Interviewer: An isoleucine on one of the target's helices lies at the centre of this site, with all three loops of the starting nanobody against it. The target is the putative toxin RelE3 from Crenothrix polyspora, and numbering runs sequentially along each chain.

Target: MPQIIYSDQSNRDLARLSEFMAKIEPTLRSRVVITIVNAIERLKIFPEIAKPSQDKKYQHMRELFIPFGAAGYAALYEYQEKTDTILIASIRHVREAGYKLNQ

Starting nanobody: EVKLVESGGGLVQPGGSLRLSCAASGSISRLMVMGWYRQTPGKQRDLVADIFVFNLAFYGDSVKGRFTISRDNTKNTVYLQMNSLKPEDTAVYYCYGQTSRLDEYWGQGTQVTVSS

Here is the predicted structure of the unmutated complex.
Amino acid sequence: MPQIIYSDQSNRDLARLSEFMAKIEPTLRSRVVITIVNAIERLKIFPEIAKPSQDKKYQHMRELFIPFGAAGYAALYEYQEKTDTILIASIRHVREAGYKLNQ
Amino acid sequence: EVKLVESGGGLVQPGGSLRLSCAASGSISRLMVMGWYRQTPGKQRDLVADIFVFNLAFYGDSVKGRFTISRDNTKNTVYLQMNSLKPEDTAVYYCYGQTSRLDEYWGQGTQVTVSS
């Protein structure tokens, strides 16, 4: 099974996204993180299930949609076959303008 | 069924340190996250810190740099090292755990008192 590695940016994204939800209701913080992580864990079985990114800068990566409430989250990831590794590059809410790569 | 048992609370002087422990026992579907919330009378429980099974940790703003959370997955135990304690850290500290199925478990709480 592939190993999943979260980049520094994706860790910051999880913190940002969960803290936004915690301002609405404190118990939503961990539920958001767990929901995202559970969806990402399914990539161990189906590493190429998500569609390639439509952003030309990231065409070598895939974008996993993660439903939550009326909207959801998206995770930008790459499956690295040589090392059997799934790199989670960035995570965003679907209503955000884009990924916060390079921040 | 999971049971969370806290230890290590007590009375300490400002500037002092305490180490809290919380052990999970029972029929365990592995806890995805374990950690600590604290509560003062009349307020909601606030996140102090939690840590996921893959060692991603989060801290409340008021404790960053002073508190350190860690976990031992082989013992299903989470630790909170609390340094540079302040009177405003006085609260009941609750161990918290949540499974990947979103089942929540809470300890009974341990009192931490930082006397001025």

How do they fit together?

Designer: Every structure and binding effect here is a prediction, and nothing has been measured. The target's Ile34 meets the binder's Met32 from CDR1, Phe52 from CDR2, and Gln98 and Leu102 from CDR3. Binder Asp50 forms a salt bridge with target Arg29, Gln98 hydrogen-bonds to target Ser30, and the backbone of binder Ser100 bonds to target Asn38. Each step edits the reference, the best design so far.

Interviewer: What comes of Leu102Phe, in CDR3?

Designer: It is predicted to stabilize the complex and becomes the reference. Like the leucine, the ring rests on target Arg31 and Ile34, although binder Phe52 loses touch with Ile34. A broad aromatic face may better cover the isoleucine and the arginine's hydrocarbon stem.

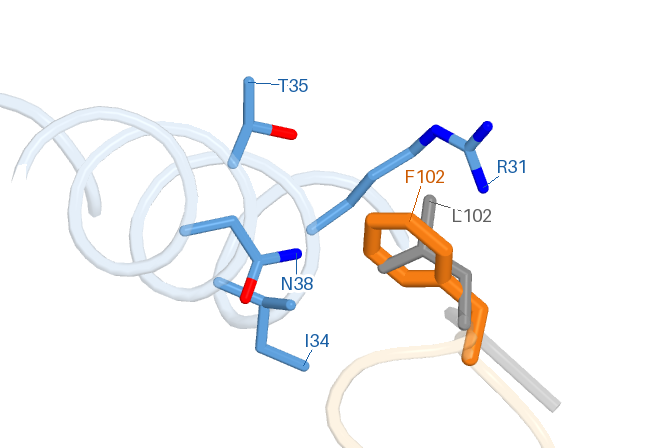
Leu102Phe beside target Arg31, Ile34, Thr35 and Asn38, with the old side chain gray, the new one orange and target residues blue. Dashes in these pictures mark polar contacts in a single prediction; the text goes by what most predictions agree on, which may be fewer bonds.

Interviewer: And Phe58Asn+Ser100His, in CDR2 and CDR3?

Designer: That design is less likely to bind, by the model. Phe58 spreads over target Ala15, Ser18, Glu19 and Arg29, whereas asparagine keeps only Arg29. His100 gives up the backbone bond to target Asn38 and merely grazes it and Ile34. Either edit could be responsible.

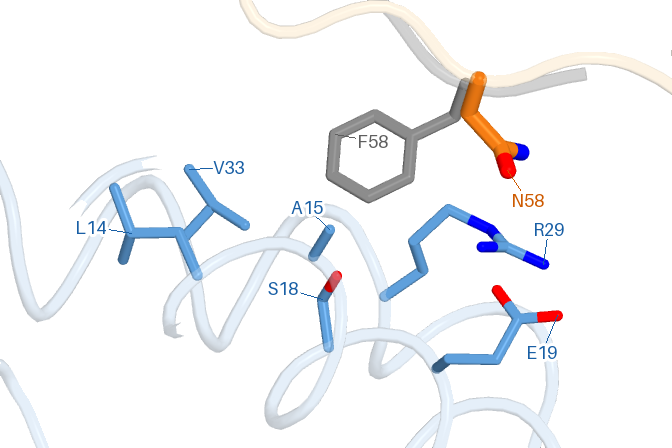
Phe58Asn with target Ala15, Ser18, Glu19 and Arg29.

Interviewer: What about Thr99Lys, in CDR3?

Designer: It is predicted to destabilize the complex severely. Threonine only brushes target Ile34, yet with lysine the model cannot place the binder reliably. The contacts don't explain this; perhaps a long, charged side chain disturbs the loop.

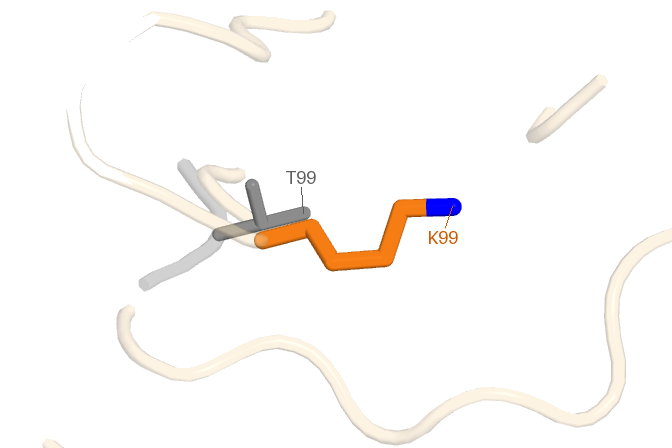
Thr99Lys, with no target residue near enough to draw.

Interviewer: How does Asp50Thr fare, in CDR2?

Designer: Predicted stability is about unchanged, so the reference keeps aspartate. The salt bridge to target Arg29 disappears, as does the contact between that arginine and the framework's Leu47, while binder Val33 settles against target Ile34. The new packing may compensate, or the bridge may be worth little, since pairing charges means shedding water.

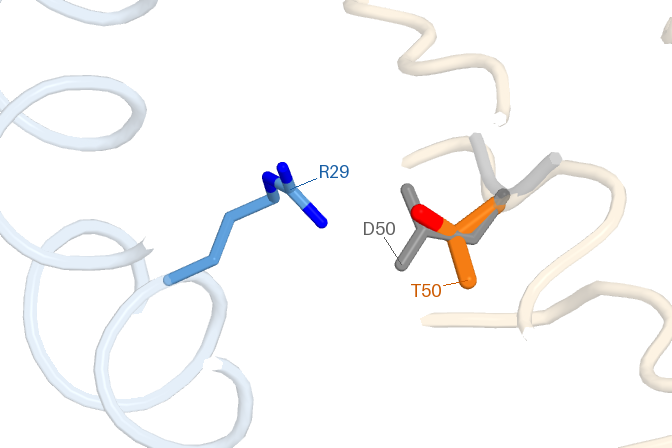
Asp50Thr with target Arg29.

Interviewer: And Phe52Gly, in the same loop?

Designer: By the model, the nanobody is far less likely to bind. The ring lies on target Ser30 and Val33, and without it no dependable arrangement emerges. Glycine probably leaves a hollow in the middle of the interface and may loosen the loop too.

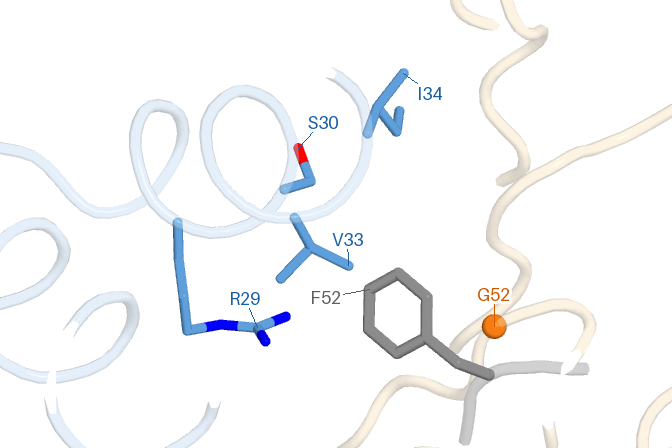
Phe52Gly with target Arg29, Ser30, Val33 and Ile34.

Interviewer: What does Phe102Tyr do?

Designer: It leaves the complex about as stable in the prediction, and phenylalanine stays. Tyrosine keeps the packing on target Arg31 and Ile34 and adds a hydrogen bond to target Thr35. That bond may simply replace one to water, suggesting that the ring is what counts.

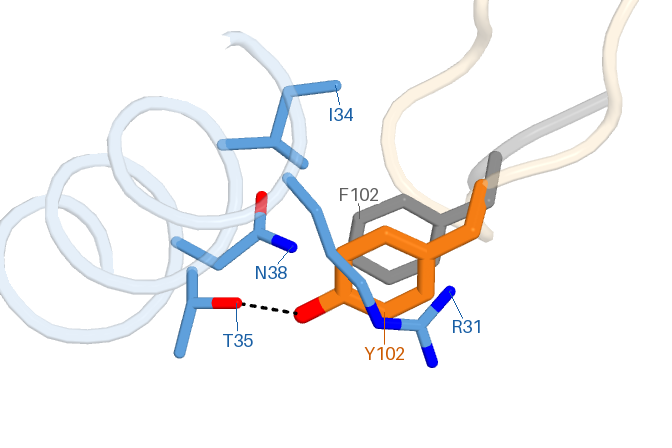
Phe102Tyr with target Arg31, Ile34, Thr35 and Asn38.

Interviewer: Take Val33Ala+Phe52Tyr+Phe102Val, across all three loops.

Designer: Together they are predicted to destabilize the complex. Binder Ala33 loses valine's light touch on target Ile34. Tyr52 keeps target Val33 but not Ser30, and Val102 leaves target Arg31 and scarcely reaches Ile34. The Asp50 salt bridge also goes. Thinner cover over Ile34 is a plausible cause, but no edit can be singled out.

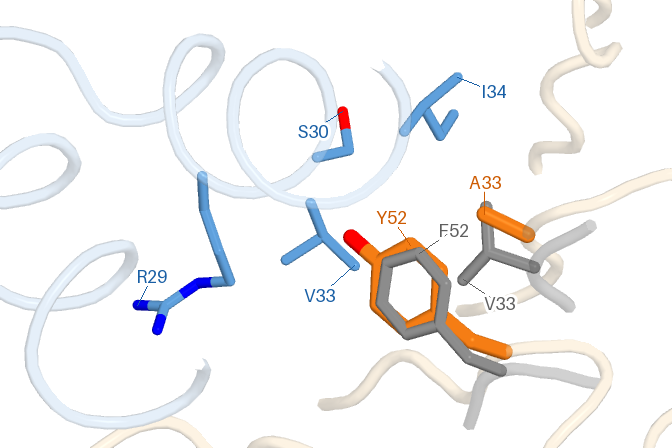
Phe52Tyr and Val33Ala with target Arg29, Ser30, Val33 and Ile34.

Interviewer: And Tyr96Ala+Ser100Gly, both in CDR3?

Designer: The model finds binding about equally likely, so neither is kept. Alanine drops Tyr96's faint contact with target Arg29 and Ser30, and binder Leu47 comes off Arg29. Gly100 still bonds to target Asn38, as a backbone interaction needs no side chain.

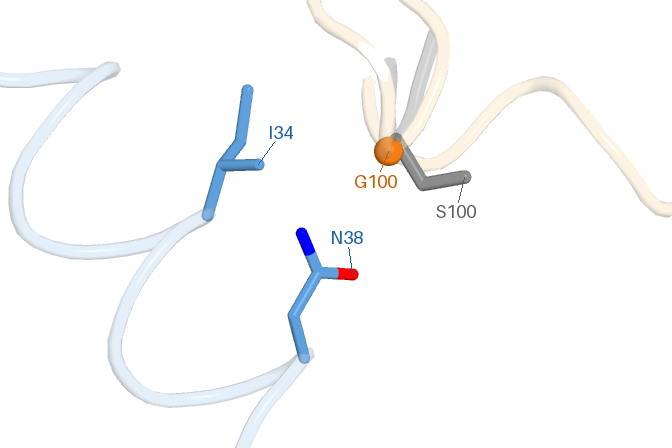
Ser100Gly with target Ile34 and Asn38.

Interviewer: Where does Phe54Met+Gln98His+Ser100Asn lead?

Designer: To a design that is less likely to bind, by the model. In CDR2, Met54 keeps target Val37 and trades Leu14 for Tyr6. Asn100 preserves the backbone bond to target Asn38. His98 still lies against target Ile34 but lacks glutamine's hydrogen bond to Ser30. That loss is a reasonable suspect, though it isn't tested alone.

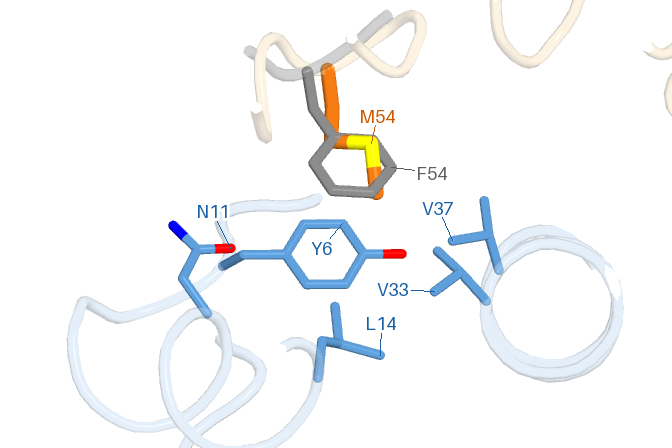
Phe54Met with target Tyr6, Leu14 and Val37.

Interviewer: What about Leu56Ile+Phe102Val, in CDR2 and CDR3?

Designer: The pair is predicted to destabilize the complex greatly. In the reference, Leu56 sits on target Asn11 and Leu14, and Phe102 on Arg31 and Ile34; afterwards the binder has no trustworthy placement. Both replacements branch close to the backbone and may fit poorly, weakening separate patches at once.

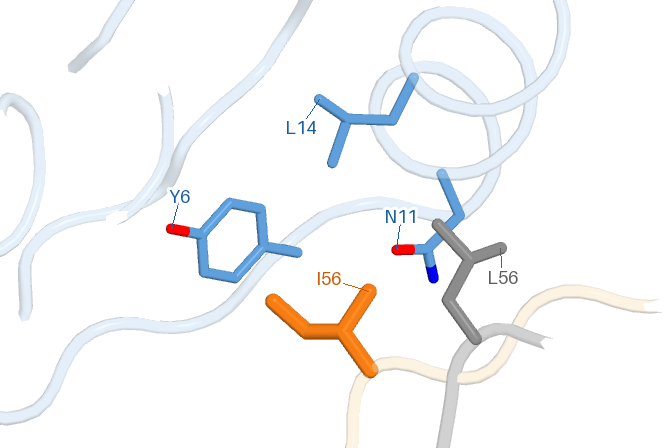
Leu56Ile with target Tyr6, Asn11 and Leu14.

Interviewer: And Ser29Glu+Met32Leu+Phe58Asn, in CDR1 and CDR2?

Designer: Binding becomes less likely, by the model. Binder position 29 makes no lasting contact either way, and Leu32 covers target Ile34 and Val37 as methionine does. Asn58 again retains only target Arg29. Both designs containing it fall behind, which casts suspicion on it, but each carries other edits.

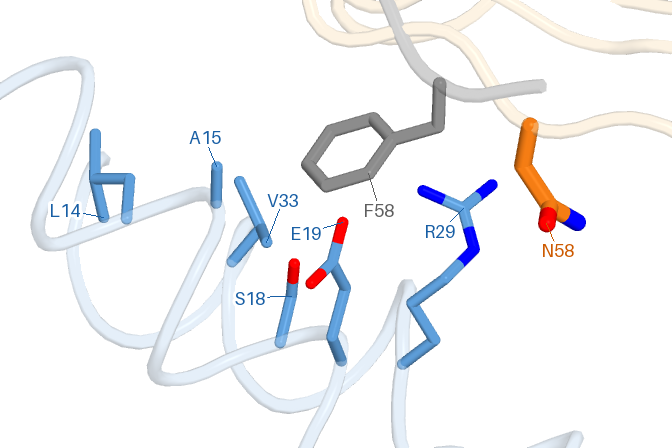
Phe58Asn with target Leu14, Ala15, Ser18, Glu19 and Arg29.

Interviewer: How does Leu56Arg do on its own?

Designer: It is predicted to destabilize the complex. Arginine keeps target Asn11 but lets go of Leu14, and binder Phe54 loses Leu14 as well. A charged group seems a poor substitute for leucine against this hydrophobic spot.

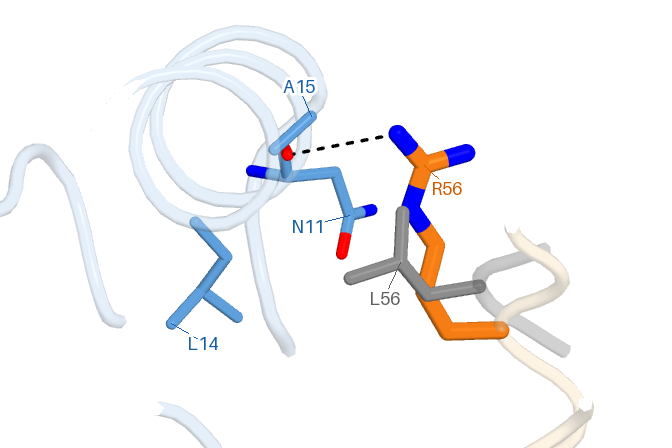
Leu56Arg with target Asn11, Leu14 and Ala15.

Interviewer: What happens with Phe52Ser+Phe58Leu?

Designer: The model makes this design much less likely to bind. The rings that cover target Ser30 and Val33, and Ala15, Ser18, Glu19 and Arg29, are both gone, and the docking becomes uncertain. Since glycine at binder position 52 has a similar effect alone, serine could suffice here, so we learn little about Leu58.

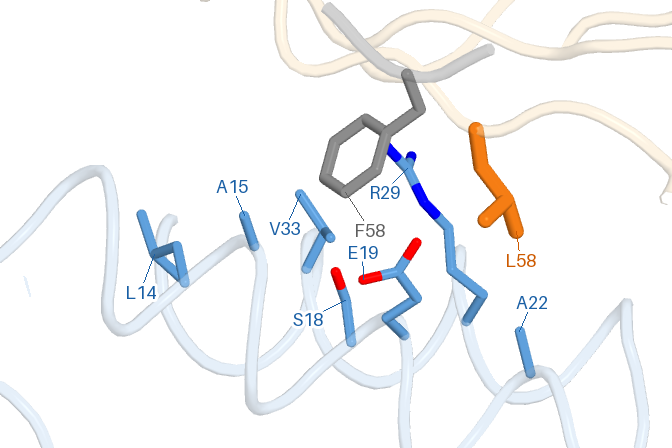
Phe58Leu with target Ala15, Ser18, Glu19 and Arg29.

Interviewer: And Met32Arg, in CDR1?

Designer: This edit is predicted to stabilize the complex, and it joins Phe102 in the reference. Methionine lies on target Ile34 and Val37; arginine keeps Ile34, gives up Val37 and hydrogen-bonds to Asn38. Binder Phe52 regains Ile34, while Leu47 leaves target Arg29. Arginine probably suits this border by offering a hydrocarbon stem to the isoleucine and a polar tip to the asparagine.

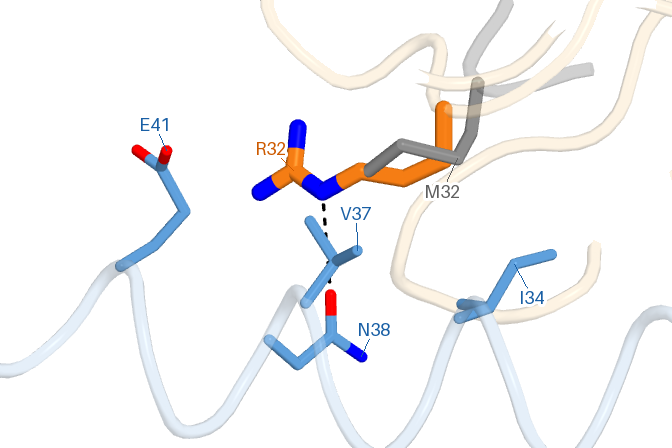
Met32Arg with target Ile34, Val37, Asn38 and Glu41.

Interviewer: What follows from Val33Leu+Phe54Val?

Designer: The design is more likely to bind, by the model, and both edits carry forward. By now Phe54 only skims target Asn11, whereas valine nestles against Tyr6, on a target strand. Binder Leu33 lightly touches target Ser30 as well as Ile34, and Phe58 loses target Ala15. The compact valine may seat better, but the credit belongs to the pair.

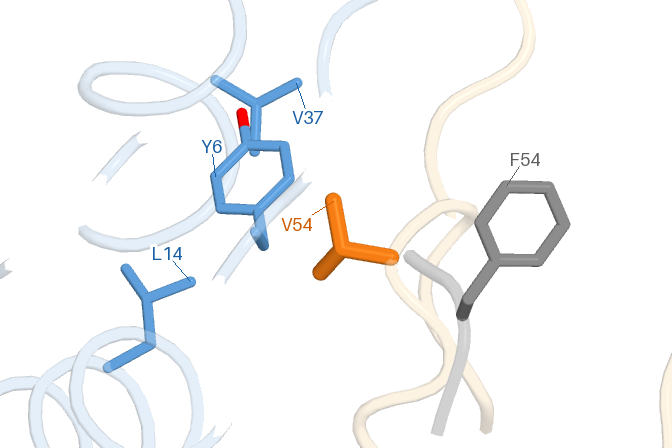
Phe54Val with target Tyr6, Leu14 and Val37.

Interviewer: Consider Leu33Ile+Val53Pro+Thr99Arg.

Designer: A large destabilization of the complex is predicted. The original residues have only glancing contacts: Leu33 with target Ser30 and Ile34, Val53 with Val37, and Thr99 with Ile34. After the edits, the model settles on no reliable fit. Arg99 echoes the earlier lysine, although proline could also distort CDR2.

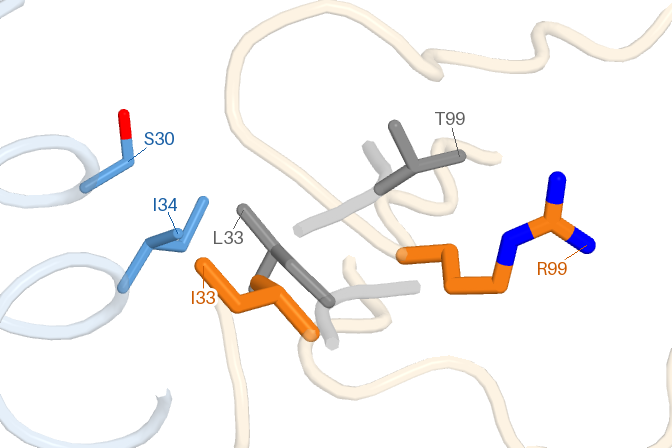
Leu33Ile and Thr99Arg with target Ser30 and Ile34.

Interviewer: And Arg30Pro+Phe58Gly+Thr99Ser?

Designer: These are predicted to stabilize the complex and give a new reference. Binder position 30 stays clear of the target, and Ser99 brushes target Ile34 as threonine does. Gly58 abandons the ring's contacts with target Glu19 and Arg29, but binder Phe52 now reaches Arg29, and Arg32 gains target Val37. Removing the ring may let the binder settle, or proline may stiffen CDR1. Either way, Phe58 is dispensable in this setting.

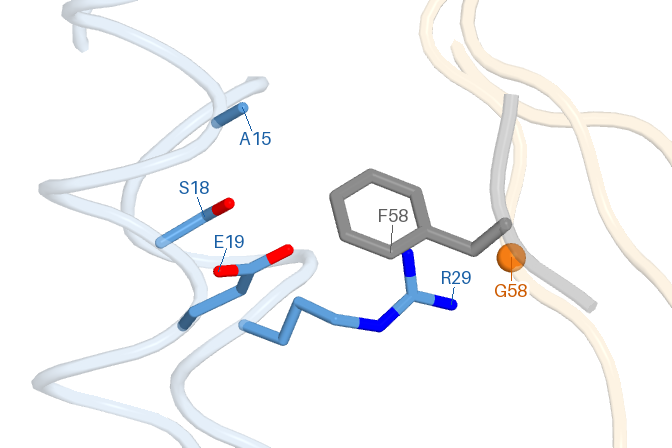
Phe58Gly with target Ala15, Ser18, Glu19 and Arg29.

Interviewer: What about the reversal, Ser99Thr?

Designer: Predicted stability hardly moves, and serine stays. Either residue just grazes target Ile34. This suggests that the preceding gain comes from Pro30, Gly58 or both.

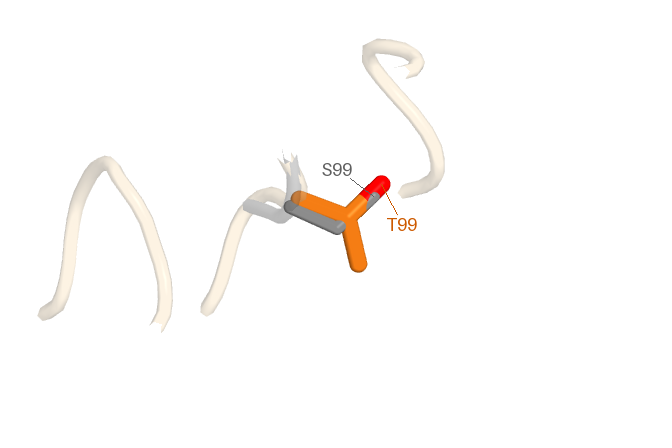
Ser99Thr, with no target residue close enough to show.

Interviewer: Which design comes out best overall?

Designer: The one carrying Arg30Pro+Met32Arg+Val33Leu+Phe54Val+Phe58Gly+Thr99Ser+Leu102Phe. By the model it is far more likely to bind than the starting nanobody, and its interface is predicted with confidence.

Final nanobody: EVKLVESGGGLVQPGGSLRLSCAASGSISPLRLMGWYRQTPGKQRDLVADIFVVNLAGYGDSVKGRFTISRDNTKNTVYLQMNSLKPEDTAVYYCYGQSSRFDEYWGQGTQVTVSS

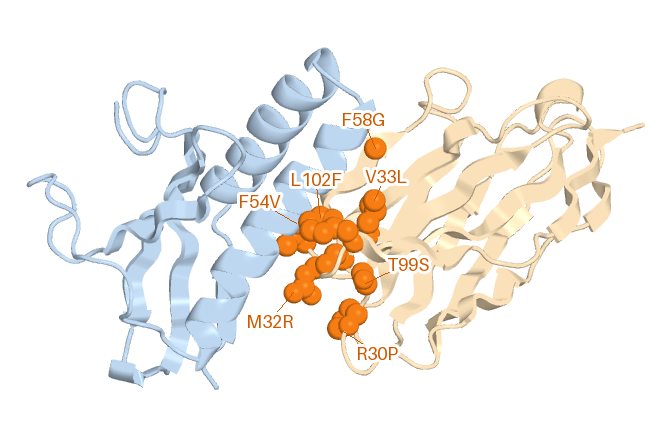
The whole final complex, with the target pale blue, the binder pale orange and side chains that differ from the start as orange spheres.

Interviewer: So what does this target want from a binder?

Designer: The predictions favor close cover of the helix around target Ile34. That means phenylalanine at binder position 52, spanning target Arg29, Ser30, Val33 and Ile34, and phenylalanine or tyrosine at 102, over target Arg31 and Ile34. Arginine at binder position 32 combines packing with a hydrogen bond to target Asn38. On the neighbouring patch, the favored design puts Leu56 against target Leu14 and Ala15, and Val54 against target Tyr6 and Val37.

It also retains Gln98's bond to target Ser30 and the backbone bond from position 100 to target Asn38, which serine, glycine and asparagine all support. The Asp50 salt bridge and a ring at binder position 58 appear optional. The predictions argue against a tiny residue at binder position 52, arginine at 56 and, less directly, valine at 102. At 99 they favor serine or threonine over a long, charged side chain, even though that position hardly meets the target.